Fitting a minibinder to an algal alkyl transferase

The chemical problem at this site is that grease and charge lie side by side. Our target is an alkyl transferase from Chlorophyta, possibly just one domain of it, and the surface in question mixes leucines and alanines with arginine, lysine, aspartate and the backbone of several loops. A binder has to cover the nonpolar parts without stranding the polar ones. All structures and outcomes here come from computation, with no experimental measurement behind any statement about binding.

Here is the target: MPRHVAIIMDGNARWAAERGLPAGAGHERGVDALRRMVRCCGAWGVPAVTVFAFSQENWKRDRGEVDQLMALLERTLRDELPALVREGVRVSVMGDTGRVTPELRSAIAAAARATAHNTTLRLSVALSYGARQDIVSAARLLATKAAAGLIDPDDISEEVIADHLSSHYLPAAMREPDLLIRTSGEQRLSNFLLWEMAYTELYFSELMWPDFGEEELRQALHVYAARNRRFGHR

And here is the starting minibinder, 80 residues long: MKKSRKERKRERKGRKIMKILKKEFEKLFKKQQELGGWLGKEEAHQVLDSMAAFKKNPTEENLELVIKNIENLKKILGLD

The binder presents two helices and the loop between them. From its first helix, Lys22 and Phe25 meet the target's Gly149–Leu150 loop, while Phe29 rests on the target's Leu141 and His164. Trp38, in the binder's loop, lies by the target's Val93 and Thr97. The second helix follows the target helix running from Arg140 to Ala148. Each variant is built on the best design so far, the current lead, and compared with it. All substitutions are in the binder.

Variant 1. Changing phenylalanine 29 to threonine, glutamate 34 to valine and leucine 39 to lysine gives a predicted loss. The variant cannot be placed reliably on the target, so we have only the old contacts to go on. Phe29 covers the target's Leu141 and His164, Glu34 hydrogen-bonds through its backbone to the target's Arg90, and Leu39 grazes the target's Ala109 and Arg113. Losing the ring is a plausible cost, but we cannot separate the three changes.

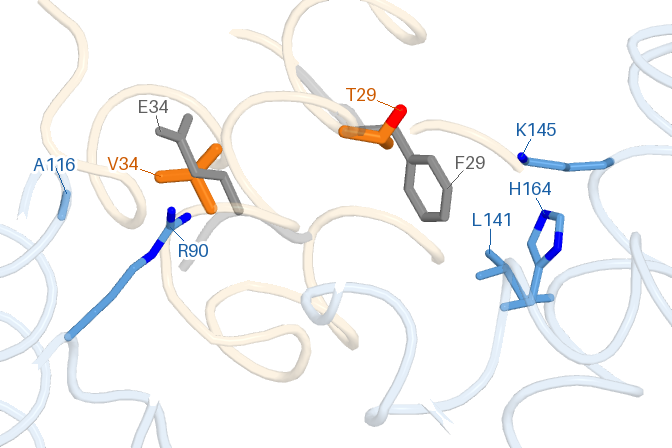
Threonine 29 and valine 34, laid onto the earlier design's pose near target Arg90, Leu141 and His164, with old side chains gray, new ones orange and target residues blue. Here and below, any dashes link polar atoms that lie close in one sampled model; the description keeps to bonds found in a majority of the models.

Variant 2. With lysine 22 to leucine, the design ranks worse, and its position on the target becomes uncertain. Lys22, in the first helix, donates a hydrogen bond to the backbone of the target's Gly149 and lies against Leu150. Leucine can offer a nonpolar surface but has no donor in its side chain, which suggests that the hydrogen bond matters.

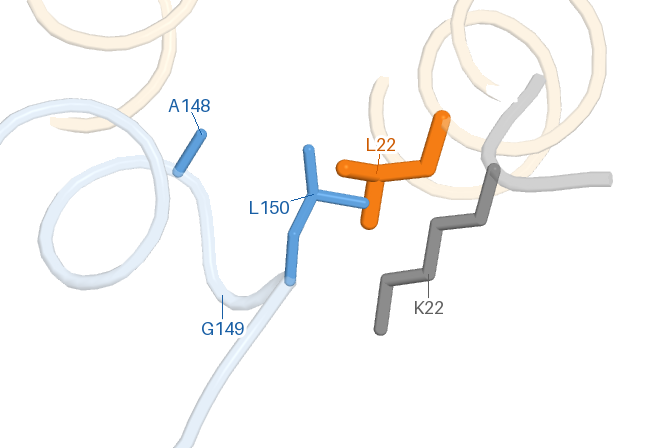
Lysine 22 to leucine, beside target Ala148, Gly149 and Leu150.

Variant 3. Leucine 35 to proline, glycine 36 to histidine and methionine 51 to phenylalanine together come out behind in the prediction, with no dependable binding geometry. In the lead, Leu35 and Gly36 only skim the target, near Ala112 and Ser92 respectively, and Met51 touches the target's Leu150. A proline at the end of the first helix, or the loss of a flexible glycine just after it, could distort the turn. The rigid ring at 51 might also fit poorly.

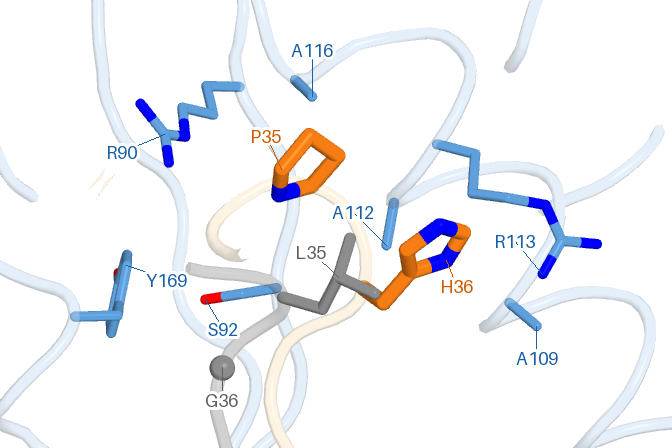
Proline 35 and histidine 36, laid onto the earlier design's pose near target Ser92, Ala112 and Tyr169.

Variant 4. Histidine 45 to phenylalanine brings a predicted gain. His45, in the second helix, contacts the target's Arg140; phenylalanine keeps that contact and reaches Leu141 as well. A nonpolar ring probably suits the surface formed by a leucine and the hydrocarbon stem of an arginine better than a polar imidazole does. This becomes the current lead.

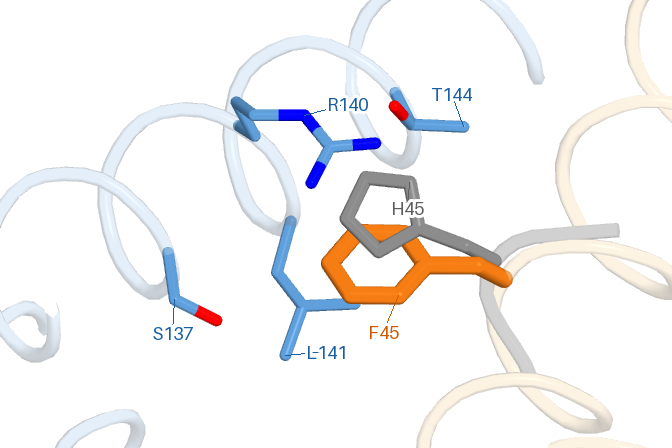
Histidine 45 to phenylalanine, facing target Ser137, Arg140, Leu141 and Thr144.

Variant 5. For phenylalanine 45 to leucine, predicted affinity is essentially unchanged. Leucine lies against the same target residues, Arg140 and Leu141. I take this to mean that the position favors nonpolar bulk and need not be aromatic. We keep the phenylalanine.

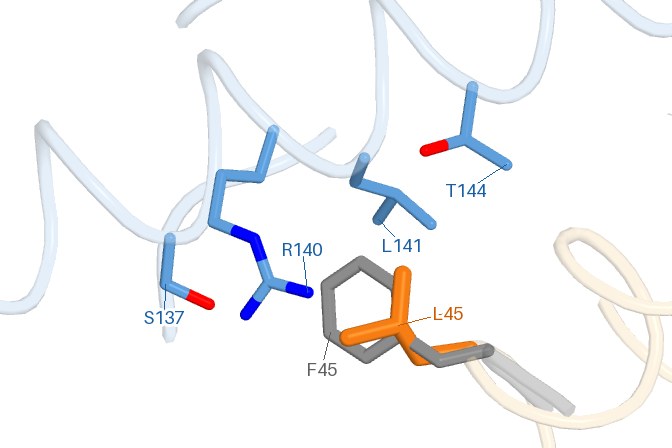
Phenylalanine 45 to leucine, with target Arg140, Leu141 and Thr144.

Variant 6. Leucine 39 to valine ranks about level with the current lead. The loop's Leu39 only brushes the target's Ala109 and Arg113, and the shorter valine makes no lasting contact. The backbone hydrogen bond from binder Glu34 to target Arg90 also disappears, so neither interaction seems to contribute much. Leucine stays.

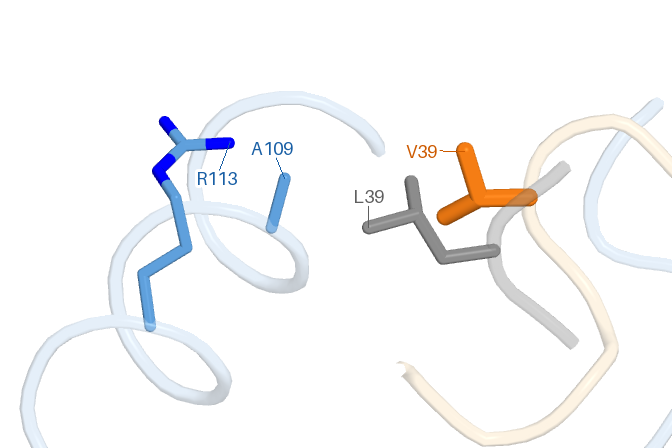
Leucine 39 to valine, near target Ala109 and Arg113.

Variant 7. When we change leucine 48 to methionine, predicted affinity decreases. Leu48, in the second helix, sits against the target's Thr144 and Lys145, whereas the variant yields no trustworthy arrangement to inspect. Methionine is similarly nonpolar but more flexible, and the contacts do not explain the loss.

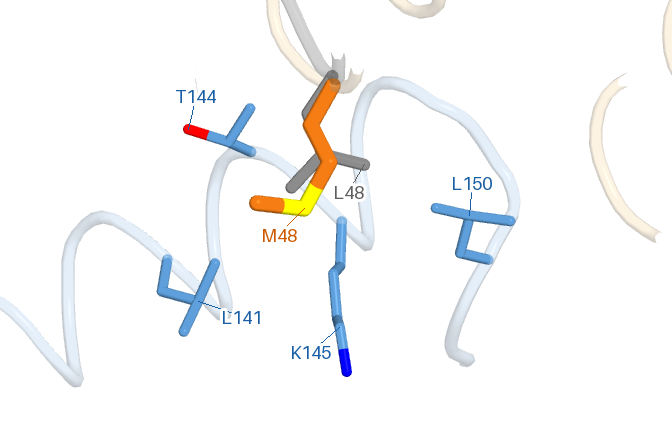
Leucine 48 to methionine, among target Leu141, Thr144, Lys145 and Leu150.

Variant 8. Leucine 48 to methionine, now with aspartate 49 to tyrosine and alanine 52 to isoleucine, comes out ahead in the prediction. Met48 spans the target's Leu141, Thr144, Lys145 and Leu150. Tyr49 lies on Thr144, which the aspartate scarcely reached, and Ile52 puts a larger side chain over the target's Ala147 and Ala148. Elsewhere, binder Glu26 picks up Leu150 and Phe45 picks up Thr144, while binder Lys55 loosens from Ala148 and Gly149. Since methionine alone ranks worse, the benefit presumably needs one or both of its companions, perhaps through fuller coverage of the target helix. All three go into the new lead.

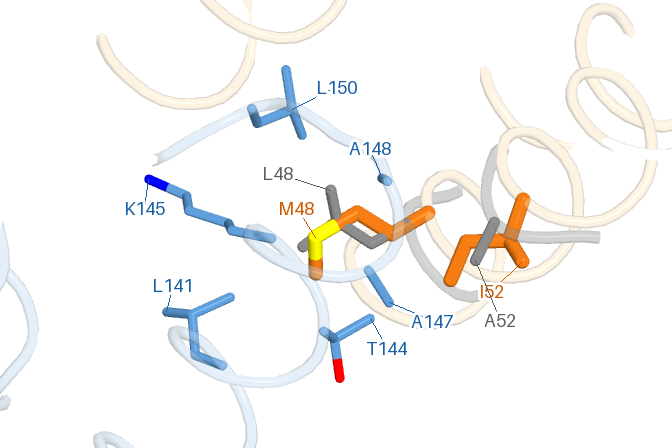
Leucine 48 to methionine and alanine 52 to isoleucine, along target Thr144, Lys145, Ala147, Ala148 and Leu150.

Variant 9. Leucine 39 to valine, tried on this lead, makes no real difference to the prediction. Neither side chain holds a contact with the target, and binder Glu26 slips off the target's Leu150 without apparent cost. The lead is unchanged.

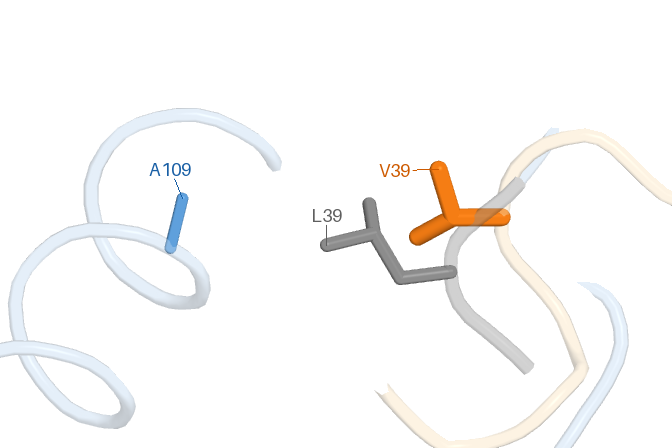
Leucine 39 to valine, with target Ala109.

Variant 10. Phenylalanine 45 to lysine produces a large predicted loss. The ring covers the target's Arg140, Leu141 and Thr144; lysine gives them all up and just reaches Ser137. Binder Phe29 also loses the target's Lys145 and His164, Glu26 loses Leu150, and Trp38 finds new contacts at the target's Met94 and Gly95. The likely trouble is a positive charge placed beside an arginine, at a spot that otherwise takes nonpolar side chains well.

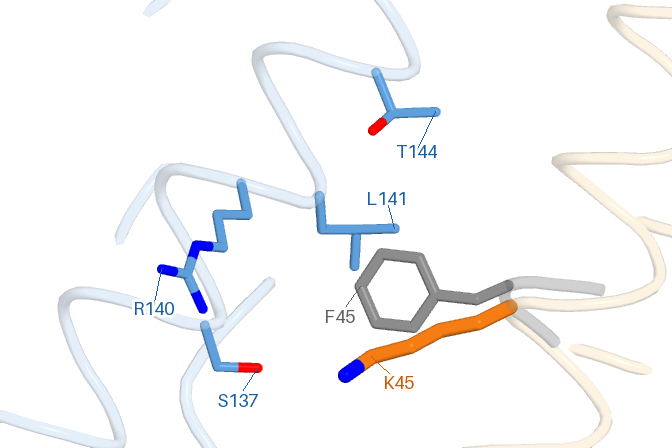
Phenylalanine 45 to lysine, opposite target Ser137, Arg140, Leu141 and Thr144.

Variant 11. Lysine 55 to arginine leaves the ranking about where it is. Lys55 hovers at the end of the target helix, while arginine hydrogen-bonds to the backbone of the target's Ala147 and touches Ala148. The contact between binder Glu26 and target Leu150 drops away. An added hydrogen bond at the rim may do little more than replace one with water, and we stay with lysine.

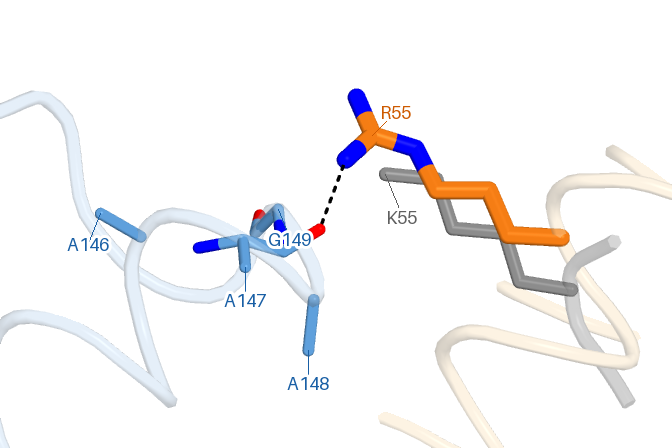
Lysine 55 to arginine, next to target Ala147, Ala148 and Gly149.

Variant 12. The combination of phenylalanine 25 to arginine, glutamate 26 to arginine and glutamate 34 to lysine ranks far worse. No convincing complex emerges. In the lead, Phe25 and Glu26 both touch the target's Leu150, and Glu34 is at the fringe of the target's Arg90. Stripping a ring from Leu150 could be responsible, as could adding so much positive charge to an already basic helix.

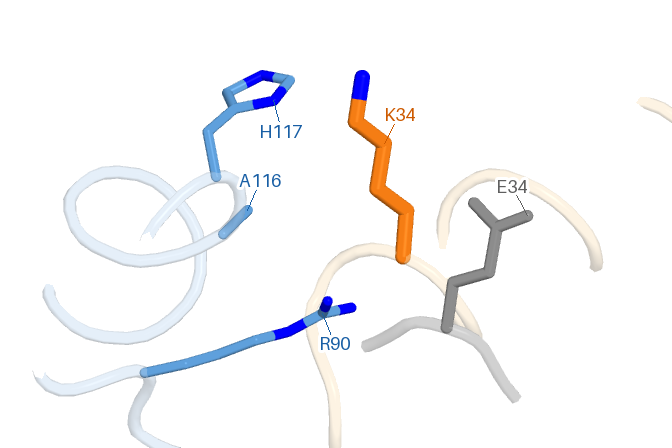
Glutamate 34 to lysine, near target Arg90, Ala116 and His117.

Variant 13. We return to lysine 22 to leucine, and predicted affinity decreases sharply. Once more the binder has no well-defined placement, where Lys22 had hydrogen-bonded to the backbone of the target's Gly149 and lain across Gly149 and Leu150. Seeing the same single substitution fall behind in two backgrounds strengthens the case for a long side chain with a donor at its tip.

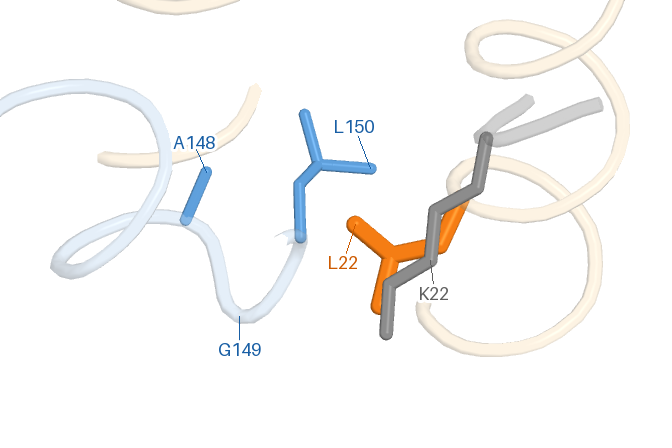
Lysine 22 to leucine, at the target's Ala148, Gly149 and Leu150.

Variant 14. Lysine 22 to isoleucine, phenylalanine 45 to tyrosine and lysine 55 to aspartate come out far behind in the prediction. Ile22 keeps the target's Leu150 but cannot bond to Gly149. Tyr45 retains Leu141 while losing Arg140 and Thr144, and Asp55 remains marginal, near Ala148. Binder Glu26 leaves Leu150, and binder Gln33 loses its hydrogen bond to the backbone of the target's Asp163. The result fits what we have seen at 22, though the other substitutions may share the blame.

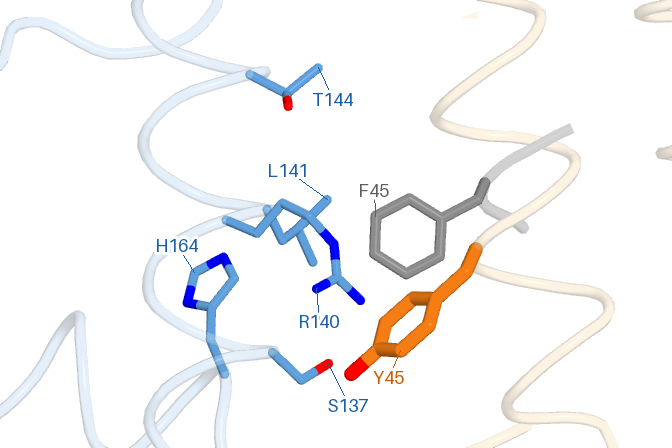
Phenylalanine 45 to tyrosine, with target Arg140, Leu141, Thr144 and His164.

Variant 15. Glutamine 32 to leucine delivers a large predicted gain. Yet neither residue, late in the first helix, has any persistent contact with the target. The changes appear in the binder's loop, where the backbone of Gly37 gains hydrogen bonds to the target's Thr97 and Trp38 gains contact with the target's Leu141. Leucine may stabilize the helix or its packing within the binder and so position the loop, but that is an inference. This is now the current lead.

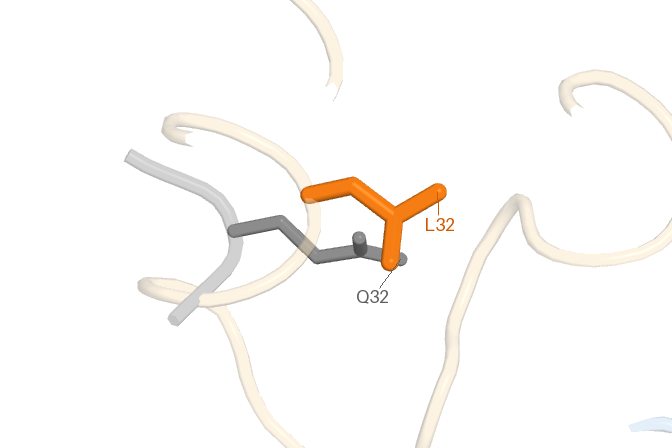
Glutamine 32 to leucine, with no target residue close enough to be drawn.

Variant 16. With lysine 22 to alanine, tryptophan 38 to phenylalanine and phenylalanine 45 to tyrosine, the design ranks worse. The binder shifts on the target, and Ala22 loses the bond to Gly149. In the lead, Trp38 nestles among the target's Leu141, His164, Ser166 and His168 and hydrogen-bonds to Ser166. Phe38, which has no side-chain donor, sits instead by Val93, Gly95, Thr97 and Ile108, and the bonds from Gly37 to Thr97 vanish. Tyr45 keeps its predecessor's contacts and adds a hydrogen bond to the backbone of Leu141, so we cannot conclude that tyrosine itself is harmful.

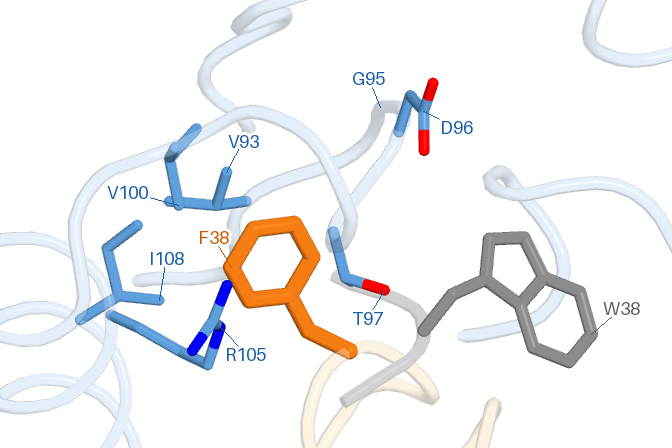
Tryptophan 38 to phenylalanine, near target Val93, Gly95, Thr97 and Ile108.

Variant 17. Phenylalanine 29 to isoleucine, tryptophan 38 to aspartate and lysine 55 to glutamine add up to a large predicted loss. Ile29 no longer holds the target's Leu141, Lys145 or His164, and Gln55 stays peripheral. Asp38 hydrogen-bonds to the target's Val93, Gly95 and Ser166, but brings its negative charge close to the target's Asp134. Binder Gly37 trades its bonds to Thr97 for others to Ser92 and His168. The new polar contacts probably cannot make up for two missing rings and a charge repulsion, although none of these effects is isolated.

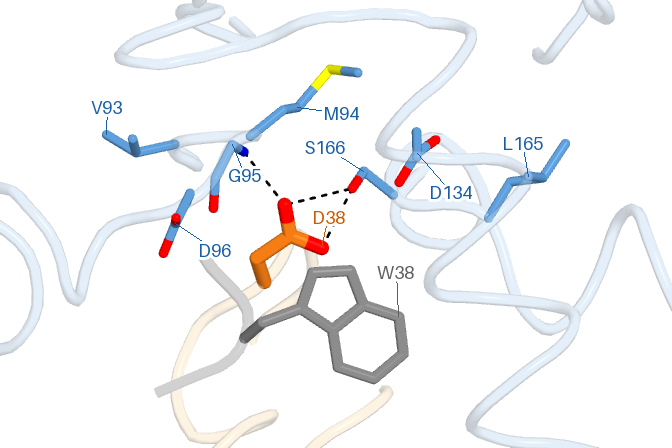
Tryptophan 38 to aspartate, among target Val93, Gly95, Asp134 and Ser166.

The best design overall is variant 15, which ranks far better than the start and has a confidently predicted interface. It carries Leu32, Phe45, Met48, Tyr49 and Ile52.

Its sequence is: MKKSRKERKRERKGRKIMKILKKEFEKLFKKLQELGGWLGKEEAFQVMYSMIAFKKNPTEENLELVIKNIENLKKILGLD

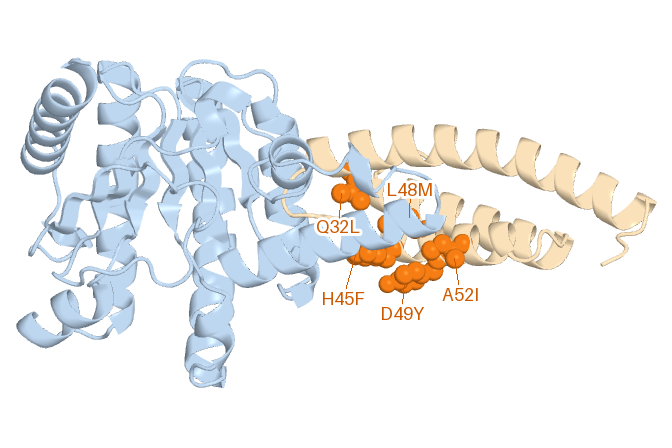
The whole final complex, with the target pale blue, the binder pale orange and the side chains that differ from the start as orange spheres.

So what does this target want? The predictions favor nonpolar coverage of its helix from Arg140 to Ala148. Binder position 45 takes phenylalanine, or leucine about equally well where tested. Met48, Tyr49 and Ile52 are favored as a set, with Tyr49 also hydrogen-bonding to the target's Arg140 in the final model. At 22 the preference is for lysine, reaching the backbone of the target's Gly149. Just behind the interface, leucine at 32 is strongly favored, possibly because it helps the binder's loop meet the target's Thr97.

The binder's Phe25, Phe29 and Trp38 cover the target's Leu150, Leu141 and His164 and look worth keeping, though they are only ever changed alongside other residues. Positions 39 and 55 tolerate the conservative changes tried. The predictions argue against lysine at 45, leucine at 22 and methionine at 48 on its own and, less directly, against an acid at 38, added positive charge on the first helix, or tampering with the turn at 35 and 36.